The target is an HTH arsR-type domain-containing protein from Bacillaceae.

Target sequence: MSWVMKTDHRMRCICEEGKQQLPAVHNEQSLLELAEMFKALGDSTRLEILSLLLIEDLCKCEIVTALSLPNSTVSHHIKIMEKGGVIKGRREGKYTIYRLCEERLESIISFLRKQ

Starting binder sequence: HLTEEEERRIEAARLRRIIRKFKIILRLYEAIAQVVIKIRNIVRQRLRRAGGEEAEEARERIRALTEIIETLYGIIDQVERQIRAFEARLAEVQ

Computed backbone of the complex, before any changes:
Amino acid sequence: MSWVMKTDHRMRCICEEGKQQLPAVHNEQSLLELAEMFKALGDSTRLEILSLLLIEDLCKCEIVTALSLPNSTVSHHIKIMEKGGVIKGRREGKYTIYRLCEERLESIISFLRKQ
Amino acid sequence: HLTEEEERRIEAARLRRIIRKFKIILRLYEAIAQVVIKIRNIVRQRLRRAGGEEAEEARERIRALTEIIETLYGIIDQVERQIRAFEARLAEVQ
Repeated sequence: MSWVMKTDHRMRCICEEGKQQLPAVHNEQSLLELAEMFKALGDSTRLEILSLLLIEDLCKCEIVTALSLPNSTVSHHIKIMEKGGVIKGRREGKYTIYRLCEERLESIISFLRKQ
Repeated sequence: HLTEEEERRIEAARLRRIIRKFKIILRLYEAIAQVVIKIRNIVRQRLRRAGGEEAEEARERIRALTEIIETLYGIIDQVERQIRAFEARLAEVQ
């Protein structure tokens, strides 16, 4: 039994129905933002970092100490969490201080609620 | 040299910040759970029309999505308990 390709018309109908079911999935920018947020939260170490930052703003060295992980490992996780919009760093003297990025999370929450 | 009242005021402000952050995370997980529920509903609609192997695949997806939803509500429950604990601590300090 051979696969029969769908017509162009049928493919357009399928695309339109897909957009109606999950509009965010078919908006490229929104899909990228959602994927980065899920990636930021989809790791046990990043959830540990999150739990610390819910209590107090911390510099990278304090996070490294709290988790007993290599500096480069923590840097890697922080980068993913920043890209996902979960945390934000600011420079204070020789330190970078990380905090929960409340403003970006509020935007993400609003976006998710529209889905 | 901070007075006891100054220390209480500083701790209350700290607790309010913690509570605000936990409430944001709570709303995030609630929003995620609602999206996953909508996805499961879509799969359930497809199951109504499906037979054979397609129907079994849909049932497996529904089971997996249900486990994810249960996990999310477990997290929501825990975050709610933490918020209540922090709110009780704030009331004691004020």

Every structure and every effect on binding described here is a computed prediction, and none has been measured.

Q: The first candidate changes F to H at binder position 22, in the first helix, where F22 packs against the target's L54 and I55. Is it a weaker or stronger partner than the baseline, the best design so far?

A: Apparently neither, by prediction. H22 keeps L54, while the binder's F86 picks up I55. Another flat ring seems an adequate stand-in. The baseline stays.

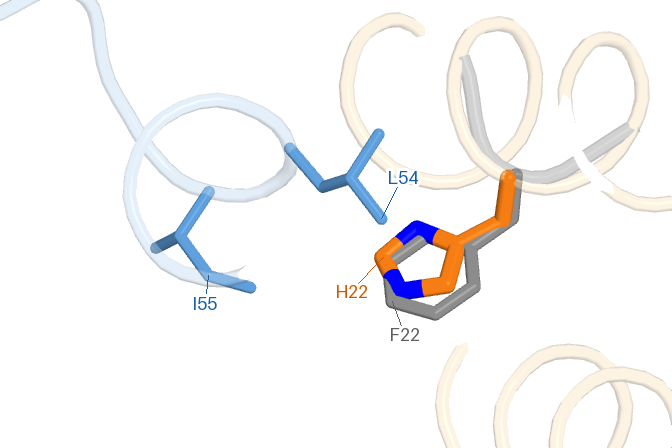
F to H at position 22 beside target L54 and I55, with the old side chain gray, the new one orange and target residues blue. Dashes in these pictures mark polar contacts in a single prediction; the text goes by what most predictions agree on, which may be fewer bonds.

Q: The binder's I18 rests on target I55. With I to L at position 18, does the candidate bind more tightly?

A: No; predicted binding is weaker, and the substitution is dropped. L18 still reaches I55, but binder I25 loses target L50, binder L28 loses M37, and binder R14 loses its salt bridge to E56. Moving the side chain's branch point may alter how the helix sits.

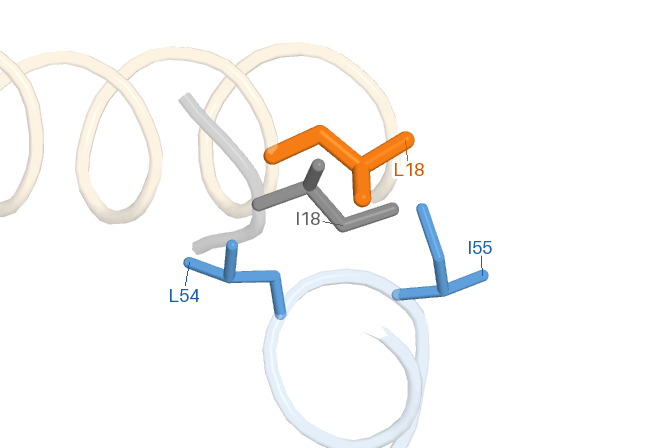
I to L at position 18, near target L54 and I55.

Q: Take I to M at position 18, I to L at 24 and I to M at 25. The old residues touch, respectively, target I55, E102 and L105, and L50 and L54. Do these substitutions disrupt association?

A: Yes, severely in the model, so none is kept. Those contacts survive and L24 adds target E106 and I109, but binder K21 loses its salt bridge to D57 and binder L28 leaves M37. Hydrophobicity alone seems insufficient, though no single substitution can be blamed.

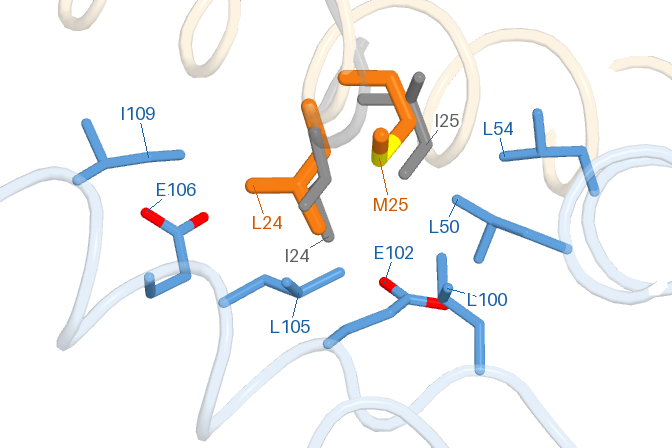
I to L at position 24 and I to M at 25, among target L50, L54, E102, L105 and I109.

Q: The binder's E30, in the first helix, has no lasting contact with the target. How would you characterise E to Q at position 30?

A: Neutral: predicted binding is unaltered. Q30 also stays clear of the target, so this charge probably matters little. The baseline stands.

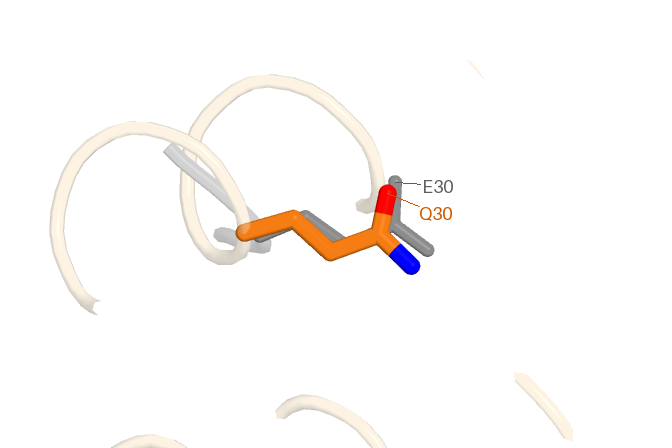
E to Q at position 30, with no target residue close enough to draw.

Q: Consider Y to F at position 29, I to Q at 39 and R to Q at 89. Binder Y29 grazes target L47, I39 grazes target L22, and R89, in the second helix, has no steady partner. What is the expected affinity change?

A: A predicted increase, making this candidate the baseline. None of the new residues holds a steady contact, and binder R14 loses its salt bridge to E56. The contacts do not explain the gain, and the credit cannot be divided.

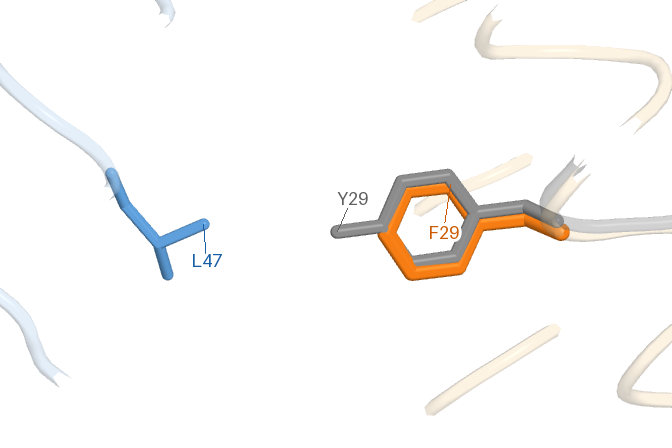
Y to F at position 29, near target L47.

Q: The binder's I24 lies against target E102 and L105. Could I to N at position 24 cost the binder some grip?

A: Yes, the modelled grip loosens greatly. N24 finds no steady partner and the binder adopts a different pose. A short polar amide is probably a poor cover for L105. We keep I24.

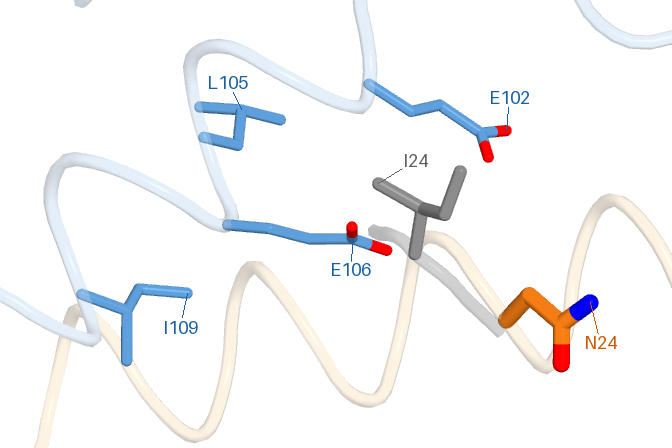
I to N at position 24, facing target E102, L105, E106 and I109.

Q: The binder's R20 forms a salt bridge with target E102. Does R to S at position 20 make a weaker or stronger partner?

A: Neither, the prediction suggests. S20 loses the contact and the pose shifts, so this bridge looks dispensable, perhaps because water competes well for the charges. The baseline is retained.

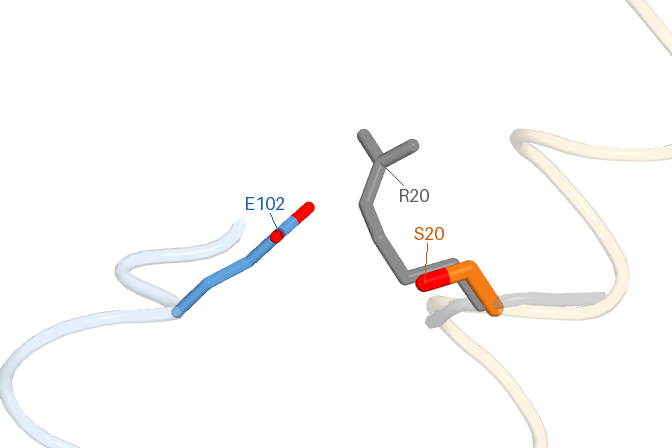
R to S at position 20, near target E102.

Q: The binder's L28 packs against target M37 and I109. With L to R at position 28, does the candidate bind more tightly?

A: No; predicted binding is far weaker, and L28 stays. The model cannot place this binder reliably, so its contacts are unknown. Forcing a long, charged side chain into a hydrophobic patch is the likely problem.

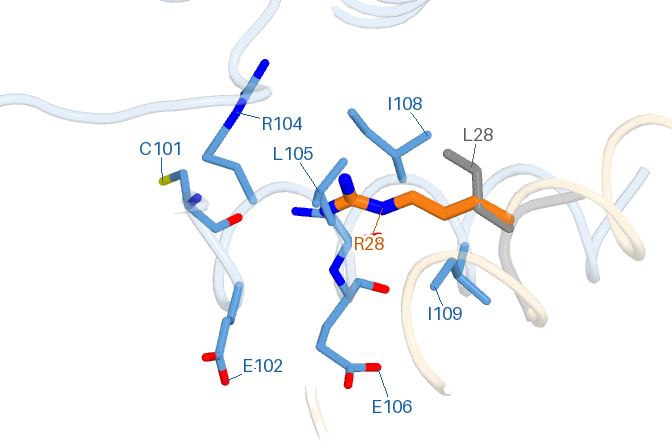
L to R at position 28, laid onto the earlier design's pose near target L105, I108 and I109.

Q: The binder's I68, in the second helix, makes no steady target contact. Does I to T at position 68 disrupt association?

A: No, association is predicted to improve, and this becomes the baseline. The pose shifts: binder T68 and L72 pack on target I14, binder R61 forms a salt bridge with E17, and binder Q39 meets Q21. The smaller threonine may let the second helix settle against the target.

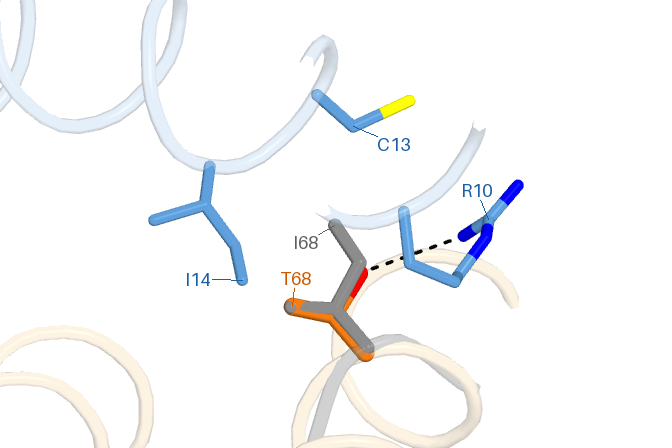
I to T at position 68 near target R10, C13 and I14, with the old binder laid onto the new pose.

Q: On this baseline, binder F22 still touches target L54 and I55. How would you characterise F to H at position 22 now?

A: Neutral again: computed binding is essentially unaltered, and F22 stays. H22 holds L54 without I55, suggesting that the ring's contact with I55 is not essential.

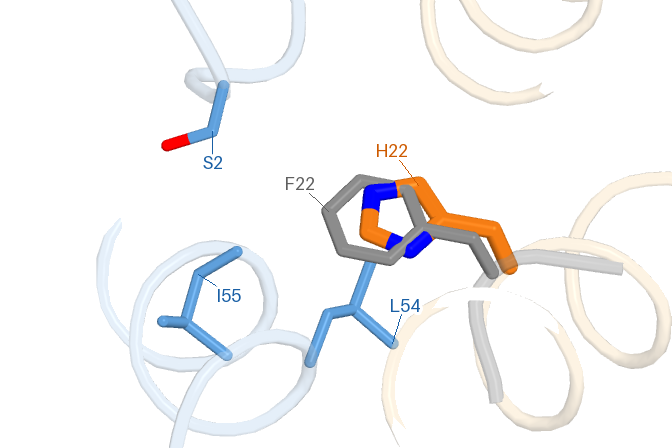
F to H at position 22, with target S2, L54 and I55.

Q: What affinity change is expected from F to L at position 22, replacing that same ring against target L54 and I55?

A: A large predicted decrease, so it is discarded. L22 only brushes L54 and the pose shifts. Binder I25 loses L50 and L54, and binder R61 loses E17. Since histidine is tolerated, a flat ring may matter more here than hydrophobicity.

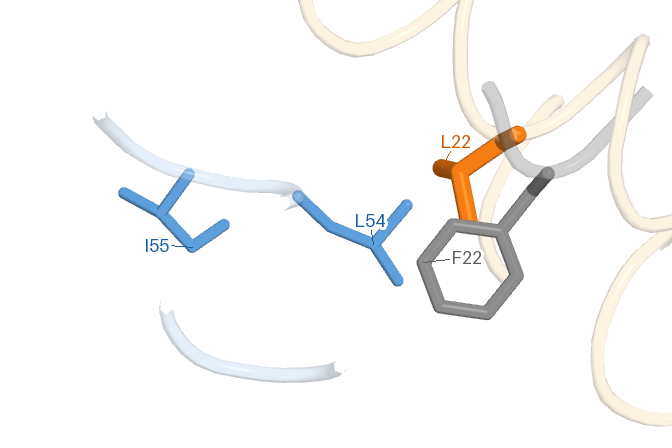
F to L at position 22, beside target L54 and I55.

Q: The binder's K21 lies along target L54 and L100 and forms a salt bridge with D57. Could K to S at position 21 cost some grip?

A: Yes, the predicted grip loosens sharply. S21 keeps L54 and hydrogen-bonds to target E102, but loses L100 and D57. Lysine probably serves twice, with its carbon chain for packing and its charged tip for D57. K21 stays.

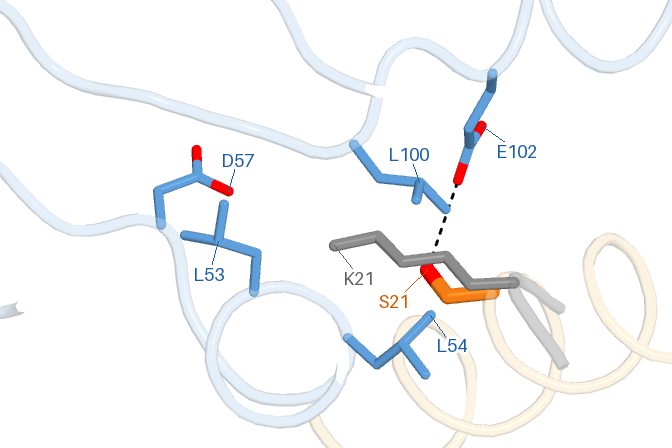
K to S at position 21, among target L54, D57, L100 and E102.

Q: Now combine F to M at position 22, L to V at 28 and I to E at 32. The old residues touch, respectively, target L54 and I55, M37 and I109, and F38. Is this candidate a weaker or stronger partner?

A: Weaker, it appears from the model, and it is set aside. M22 keeps only L54, V28 adds L105, and E32 still meets F38. The pose shifts, and binder K21 loses D57. Losing a ring or placing a charge against F38 could each hurt, but their effects are not separated.

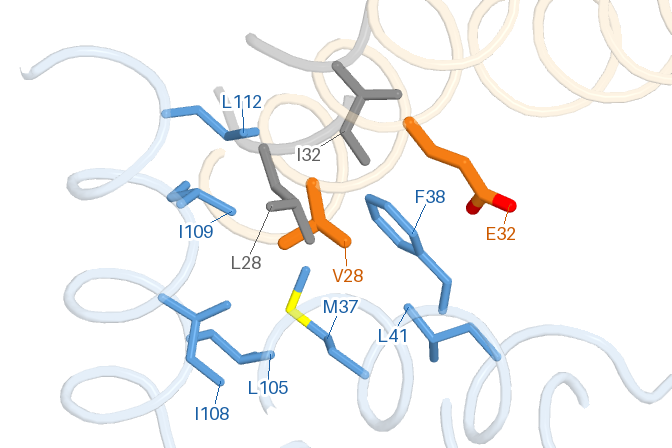
L to V at position 28 and I to E at 32, near target M37, F38, L105 and I109.

Q: Next come R to G at position 20, A to P at 64 and L to Q at 65. Binder R20 pairs with target E102, A64 has no steady partner, and L65 packs on target E17. Does this candidate bind more tightly?

A: No; computed binding is weaker, so the baseline holds. None of the new residues makes steady contact, the pose shifts, and binder R61 and T68 lose E17 and I14. Since serine is tolerated at 20, the likelier causes are glycine and proline unsettling the helices, or the loss of L65's packing.

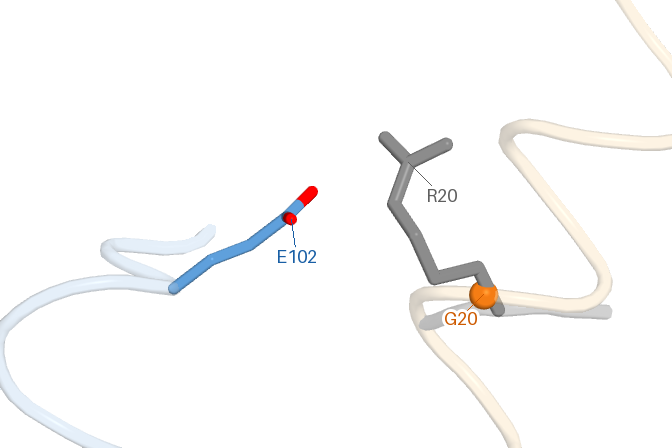
R to G at position 20, near target E102.

Q: The binder's I75, in the second helix, has no steady target contact. Does I to M at position 75 disrupt association?

A: No, the model has association improving, and this candidate becomes the baseline. M75 packs against target M5 and M11, while binder V35 gains Q21. Methionine's longer, flexible chain probably reaches hydrophobic surface that isoleucine cannot.

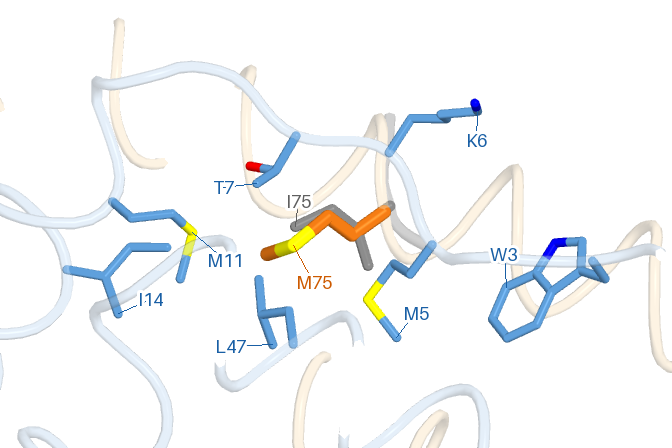
I to M at position 75, near target W3, M5, M11 and I14.

Q: The binder's I25 sits against target L50 and L54. How would you characterise I to Y at position 25?

A: Strongly unfavourable: predicted binding suffers, and I25 stays. Y25 touches both leucines, but the pose shifts and binder F22, F29 and V35 lose target W3, M5 and Q21, respectively. The bulky ring may push neighbouring surfaces apart.

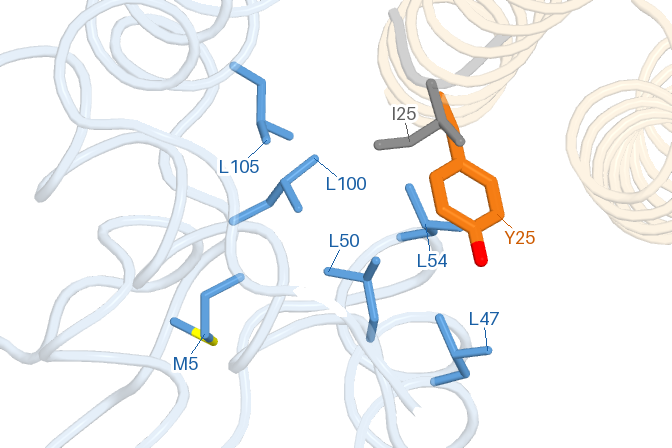
I to Y at position 25, among target M5, L47, L50 and L54.

Q: Return to binder K21, with its packing on target L54 and L100 and its bridge to D57. What affinity change is expected from K to H at position 21?

A: A steep predicted decrease, so lysine remains. H21 keeps both leucines and hydrogen-bonds to E102 and the backbone of L54, yet loses D57. The pose shifts, and binder R17 takes up D57 without rescuing the candidate. As with serine, hydrogen bonds seem a poor exchange for a charge at this exact spot.

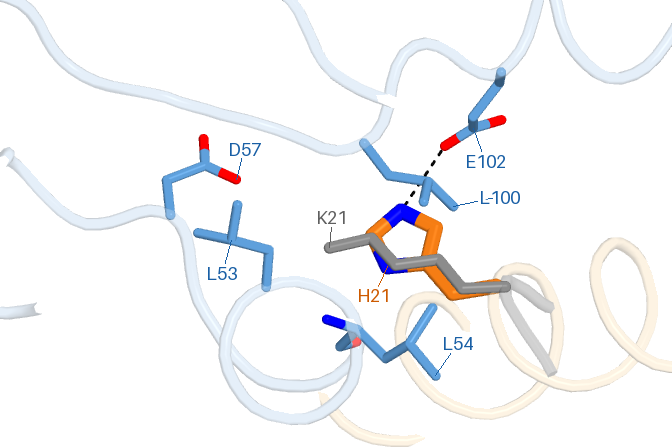
K to H at position 21, among target L54, D57, L100 and E102.

Q: Take R to Y at position 27, I to V at 32 and E to K at 67. Binder R27 bridges to target E106, I32 packs on F38, and E67 lies against R10. Could these substitutions cost some grip?

A: Yes, the modelled grip loosens, and they are not kept. Y27 trades the bridge for packing on I109, V32 keeps F38, and K67 leaves R10. Binder L65 and L72 also lose E17 and I14. Repulsion between K67 and R10 is plausible, but no substitution is tested alone.

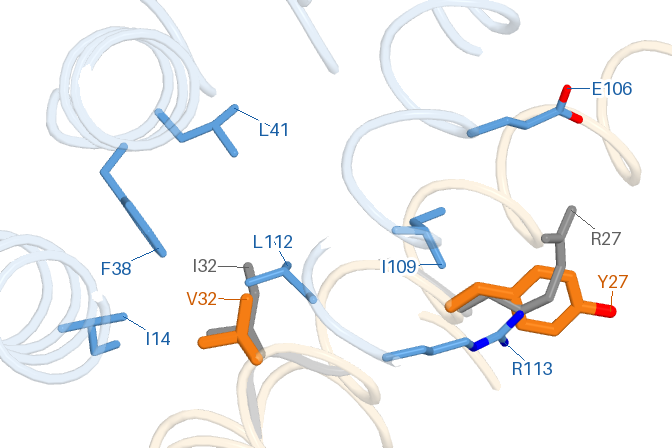
I to V at position 32 and R to Y at 27, near target F38, E106 and I109.

The best design carries Y to F at position 29, I to Q at 39, I to T at 68, I to M at 75 and R to Q at 89. It is predicted to bind far better than the starting binder, with a confidently modelled interface.

Final sequence: HLTEEEERRIEAARLRRIIRKFKIILRLFEAIAQVVIKQRNIVRQRLRRAGGEEAEEARERIRALTETIETLYGMIDQVERQIRAFEAQLAEVQ

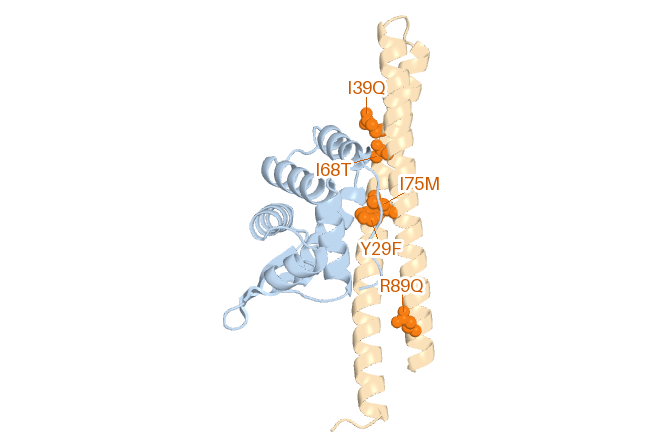
The final complex, with the target pale blue, the binder pale orange and side chains that differ from the start as orange spheres.

So what does this target want? Along the binder's first helix, the predictions favour closely fitted hydrophobic side chains: I18 against target I55, I24 against L105, I25 against L50 and L54, and L28 against I109. They favour a flat ring, F or H, at 22 beside L54, and lysine at 21 to cover L100 and reach D57. On the second helix, they favour the small T68 against target I14 and the long M75 against M5 and M11, in a pose where binder R61 pairs with E17. The charges at binder positions 20 and 30 appear optional.

The predictions disfavour asparagine at 24, arginine at 28, a bulky ring at 25, serine or histidine at 21, and even the mild-looking leucine at 18 or 22. Helix-breaking residues, a charge at 32 and a positive charge facing target R10 are also suspect, though each is seen only alongside other substitutions.